# Shaping a nanobody against a CadC family transcriptional regulator

The most distinctive residue at this site is a tryptophan on one of the target's helices, offering a broad aromatic face to a binder. The target is a CadC family transcriptional regulator, possibly just one domain of it, and the binder is a nanobody.

Target sequence: MTKIISLKNCSEESIVKVKKYEEMDCGILAILNKHPTPIWDIWLKYRDEVKGIEVIDRRMQSLRKKGLVANIAGKGWVRV

Starting nanobody: EVQLVESGGGLVQAGGSLRLSCVASGIDVSSNVMAWYRQPPGNERDWVATIHREETNYADSVKGRFTVSRDNAKNTLYLQMNSLEPEDTATYYCWDGNYQIWGQGTLVTVSS

Every structure and effect described here is computed, not measured. Numbering runs sequentially along each chain and follows no antibody scheme.

That tryptophan, Trp40, initially meets the nanobody's Val33 in CDR1 and His52 and Glu55 in CDR2. CDR3 reaches the target's Asp57, Gln61, Asn71 and Trp77, plus the loop at Ala73 and Gly74. Each variant is compared with the working design, meaning the best so far.

## CDR3 and the target's helices and loop

The first mutation is Gly97 to Ser in CDR3, where the glycine only grazes the target's Ile39. The variant is neither a better nor a poorer predicted binder, and Gly97 stays. Serine hydrogen bonds to the target's Asp57, but binder Glu55 loses a salt bridge to target Arg47, so gain and loss may cancel.

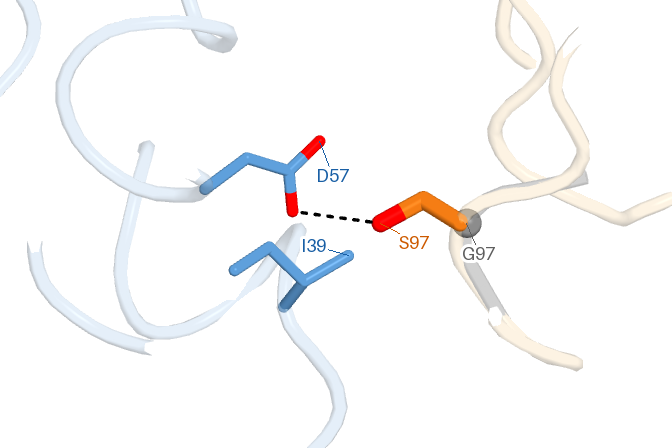
Gly97 to Ser near target Ile39 and Asp57, with the old side chain gray, the new one orange and target residues blue. Each close-up shows one of several predicted models, with close polar atoms joined by dashes; the text follows the consensus of the predictions, so the two can differ.

Next door, the nanobody's Asn98 forms a backbone-to-backbone hydrogen bond with the target's Gly74. Changing Asn98 to Gln gives a poorer predicted binder, with no reliable placement on the target. Asparagine adopts unusual turn conformations more readily than glutamine, so it may help position that backbone.

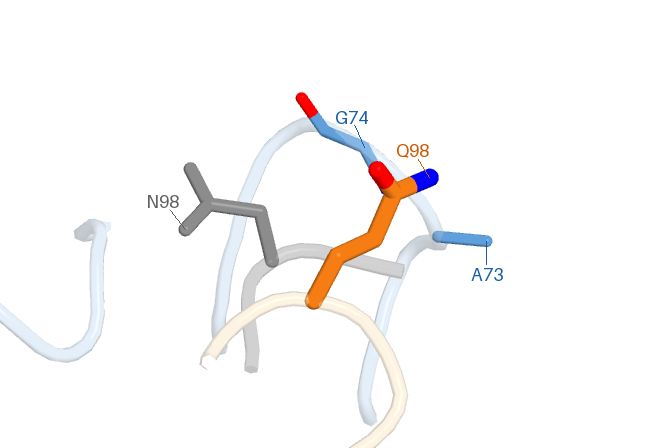
Asn98 to Gln beside target Ala73 and Gly74.

Gly97 to Lys revisits the binder position that brushes the target's Ile39. This variant is a poorer predicted binder, and its binding mode is uncertain. A charged amine may be costly to bury beside a nonpolar isoleucine.

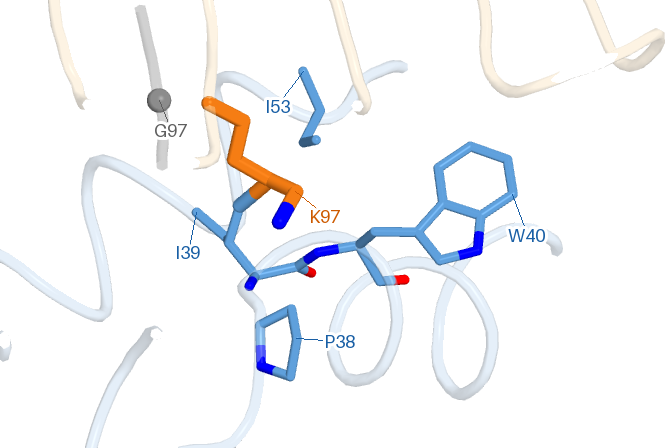
Gly97 to Lys among target Pro38, Ile39, Trp40 and Ile53.

The nanobody's Tyr99 lies against the target's Ala73 and Gly74. With Tyr99 to Met, predicted binding is essentially unchanged, so tyrosine remains. Methionine keeps only the Ala73 contact, which suggests that a ring is not essential here.

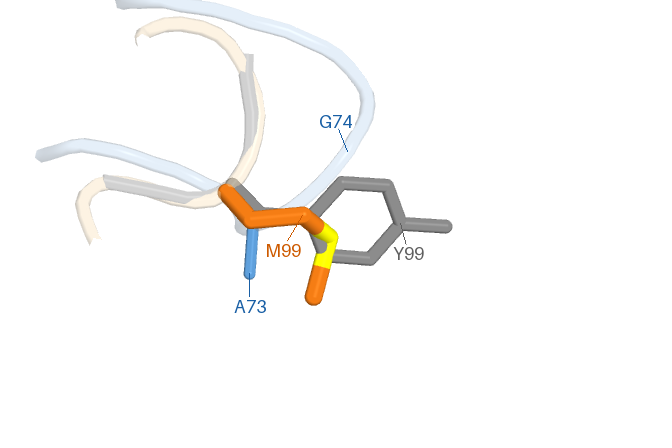
Tyr99 to Met at target Ala73 and Gly74.

Tyr99 to Arg replaces the same ring on that target loop. The result is a poorer predicted binder whose position cannot be modelled with confidence. Alanine and glycine have no side-chain charge to pair with arginine, a plausible source of the penalty.

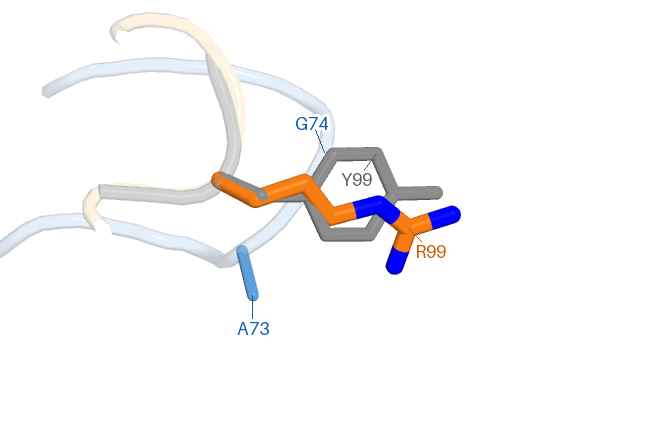
Tyr99 to Arg at target Ala73 and Gly74.

## The Trp40 and Trp77 sides of the site

One variant combines His52 to Tyr with Gln100 to Tyr. Binder His52 packs against and hydrogen bonds to target Trp40, while binder Gln100 hydrogen bonds to target Gln61 and rests on Asn71 and Trp77. The pair makes a poorer predicted binder, with no dependable docking arrangement. Either larger ring could crowd the interface, but their effects cannot be separated.

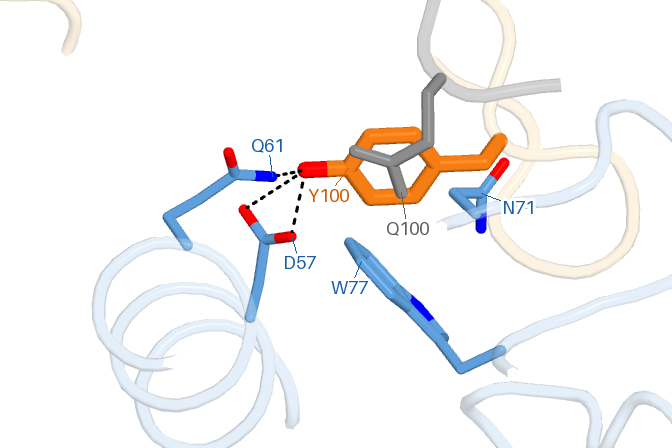
Gln100 to Tyr near target Asp57, Gln61, Asn71 and Trp77.

Gly97 to Phe comes paired with Gln100 to Leu, replacing the glycine near target Ile39 and the glutamine that meets Gln61, Asn71 and Trp77. This is a better predicted binder and becomes the working design. Phe97 packs against the target's Ile39, Ile53, Glu54 and Asp57, while Leu100 keeps Asn71 and Trp77 but gives up the hydrogen bond. Filling the space beside the isoleucines is a plausible benefit, though neither mutation is tested alone.

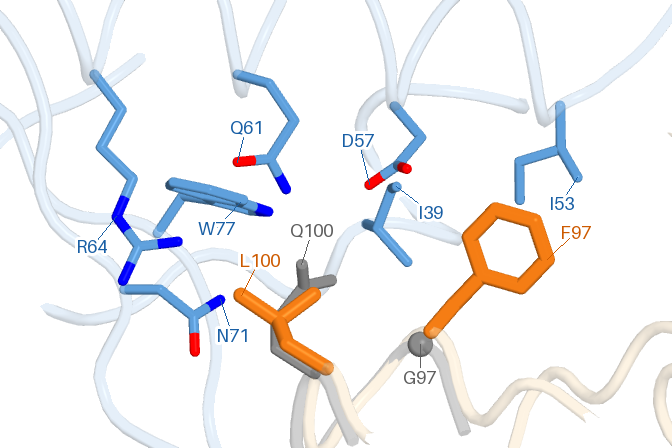
Gln100 to Leu and Gly97 to Phe among target Ile39, Ile53, Asp57, Gln61, Arg64, Asn71 and Trp77.

In CDR1, Val33 now touches the target's Trp40 and Ile53. Val33 to Pro yields a comparable predicted binder and is not kept. Proline holds only Trp40, and binder Asp60 loses its salt bridge to target Lys51. New packing of binder Asn98 on target Gly74 may compensate.

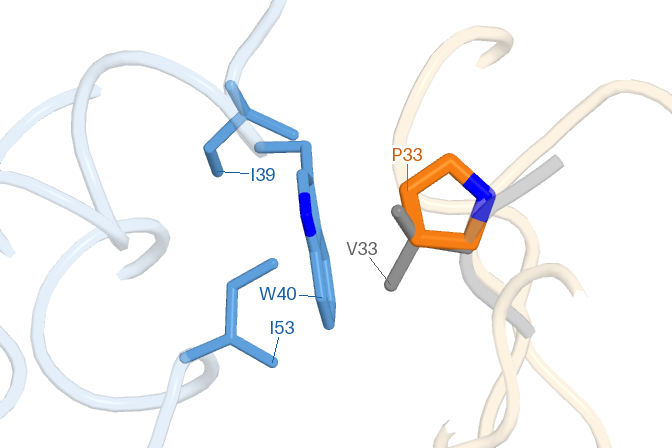
Val33 to Pro near target Ile39, Trp40 and Ile53.

Leu100 to Tyr changes the binder residue resting on the target's Asn71 and Trp77. It produces a poorer predicted binder. Tyrosine keeps that packing and hydrogen bonds to target Asp57 and Trp77, but binder Val33 loses target Ile53 and binder Phe97 loses target Glu54. The bulky ring may gain its contacts by shifting the rest of the nanobody.

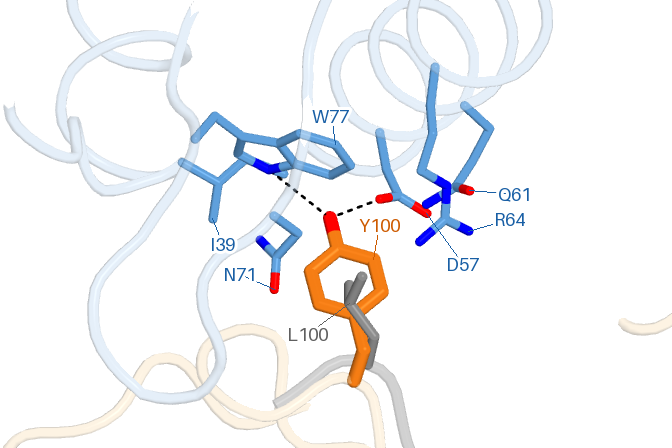
Leu100 to Tyr among target Ile39, Asp57, Gln61, Arg64, Asn71 and Trp77.

In the working design, CDR2's His52 simply packs against the target's Trp40. After His52 to Gln, the nanobody is a poorer predicted binder. Glutamine still touches Trp40, but the salt bridge from binder Asp60 to target Lys51 disappears. A compact ring may sit better on the indole than a flexible amide does.

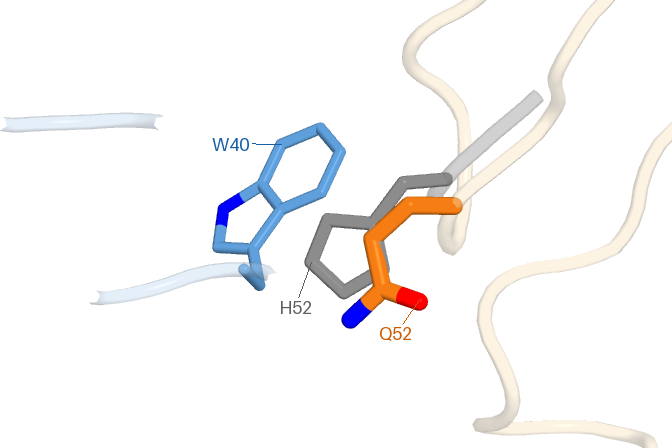
His52 to Gln against target Trp40.

His52 to Ser and Tyr99 to Leu together replace the binder's rings on target Trp40 and on Ala73 and Gly74. The variant is a far poorer predicted binder, and no trustworthy complex emerges. Losing surface at separate parts of the site could explain this, though each mutation's share is unknown.

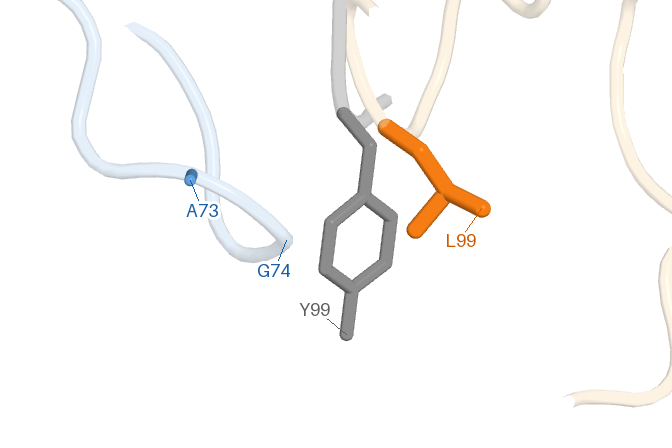
Tyr99 to Leu beside target Ala73 and Gly74.

## CDR2 by Trp40 and Trp43, with the neighbouring loops

The nanobody's Asn57, in CDR2, makes only glancing contact with the target's Trp43. Asn57 to Gln is a better predicted binder and is carried forward. Glutamine packs against Trp43 and hydrogen bonds to the backbone of target Ile53. Its extra methylene probably supplies the reach that asparagine lacks.

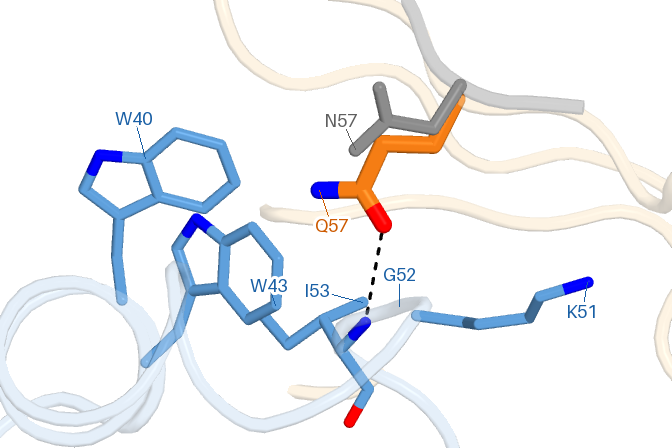
Asn57 to Gln near target Trp40, Trp43, Lys51, Gly52 and Ile53.

Ser30 to Gly arrives with Leu100 to Gln. Binder Ser30, in CDR1, has no consistent target contact, while Leu100 sits on target Asn71 and Trp77. Together they give a better predicted binder, and both enter the working design. Gly30 also makes no lasting contact. The restored Gln100 keeps the packing and hydrogen bonds to target Asp57, Gln61 and Arg64. An amide that both donates and accepts seems suited to this polar patch, but an indirect effect of Gly30 cannot be excluded.

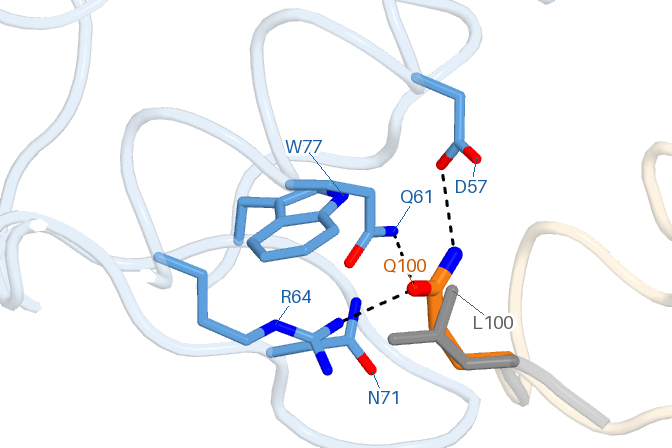
Leu100 to Gln among target Asp57, Gln61, Arg64, Asn71 and Trp77.

Tyr99 to Arg is tried in this new background, where the tyrosine still covers the target's Ala73 and Gly74. Again it is a poorer predicted binder. This time arginine is modelled against both residues, so simply reaching the loop seems insufficient, perhaps because its charge has no partner.

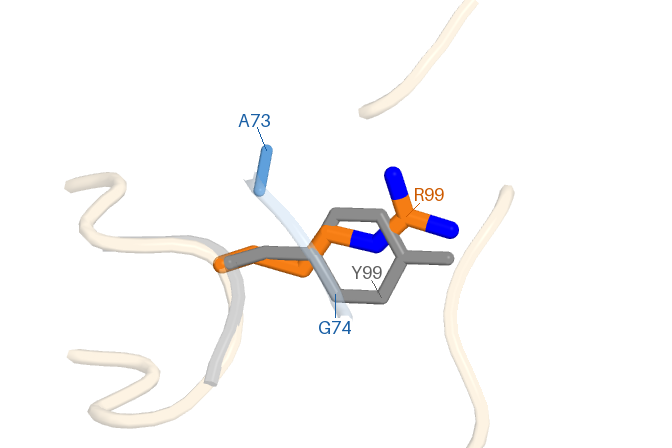
Tyr99 to Arg against target Ala73 and Gly74.

Back in CDR2, Glu55 packs on the target's Trp40, without its original salt bridge to Arg47. Glu55 to Leu makes a better predicted binder and is adopted. Leucine also packs on Trp40, although binder Thr50 and Phe97 lose touch with target Ile53. A nonpolar side chain probably suits the indole better than an unpaired carboxylate.

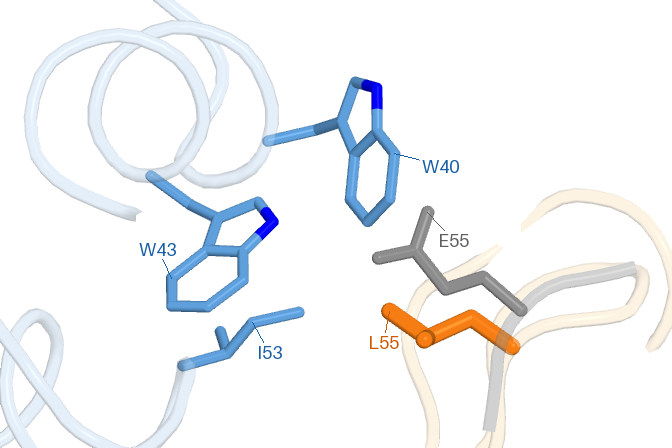
Glu55 to Leu near target Trp40, Trp43 and Ile53.

## CDR3 between Ile39 and Asp57

The nanobody's Phe97 now contacts the target's Ile39, Glu54 and Asp57. Phe97 to Tyr is about as good a predicted binder, so phenylalanine stays. The contacts are the same, and the added hydroxyl appears to contribute little.

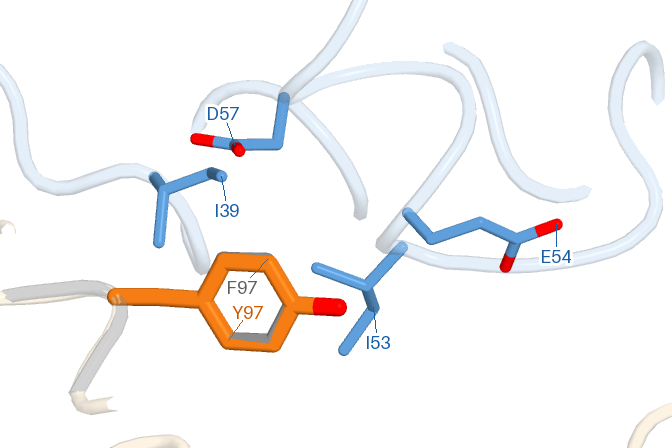
Phe97 to Tyr among target Ile39, Ile53, Glu54 and Asp57.

Phe97 to Met exchanges that ring, on the same target residues, for a flexible chain. The variant is a better predicted binder and becomes the working design. Methionine keeps those contacts and adds target Ile53, which binder Thr50 also regains. Binder Trp95 gains a hydrogen bond to target Asp57, and binder Gln100 packs on target Arg64 while losing its bond to Gln61. A pliable hydrophobic side chain may let its neighbours settle more closely.

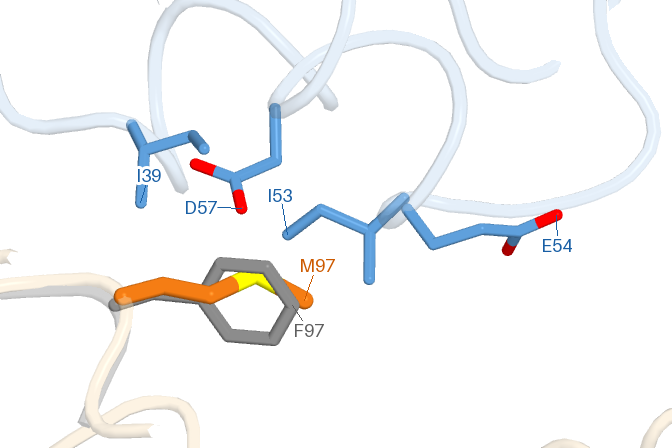
Phe97 to Met among target Ile39, Ile53, Glu54 and Asp57.

## The whole interface

The best design overall carries Ser30 to Gly, Glu55 to Leu, Asn57 to Gln and Gly97 to Met, with position 100 back at its original glutamine. It is a far better predicted binder than the start, and its interface is modelled with confidence.

Final nanobody: EVQLVESGGGLVQAGGSLRLSCVASGIDVGSNVMAWYRQPPGNERDWVATIHRELTQYADSVKGRFTVSRDNAKNTLYLQMNSLEPEDTATYYCWDMNYQIWGQGTLVTVSS

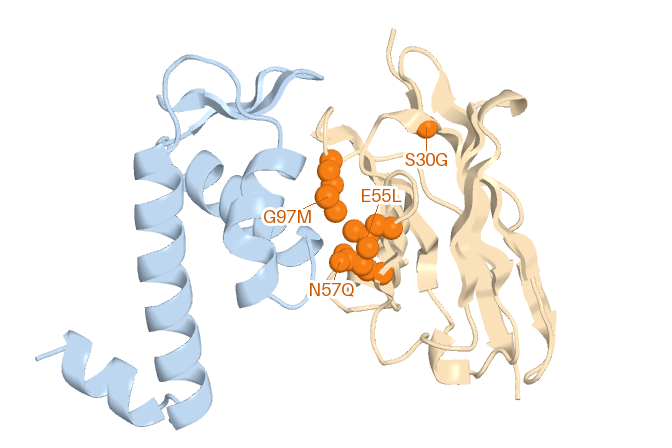
The whole final complex, with the target pale blue, the nanobody pale orange and side chains that differ from the start as orange spheres.

The predictions favor an uncharged, hydrophobic residue at binder position 97, against the target's Ile39, Ile53, Glu54 and Asp57, with methionine ahead of the aromatic rings. On target Trp40 they favor binder His52 and a nonpolar Leu55, and binder position 57 does best with a glutamine that reaches the backbone of target Ile53.

In the rest of CDR3, they favor Asn98 for the backbone bond to target Gly74 and tyrosine or methionine at position 99. The target's Asp57 and Arg64 are met by binder Gln100, which also rests on Asn71 and Trp77, although its benefit is seen only alongside Gly30.

The computed results argue against lysine at binder position 97, arginine at 99, glutamine at 52 or 98, and tyrosine at 100. That tyrosine also shows that extra hydrogen bonds can accompany poorer predicted binding when packing elsewhere is lost.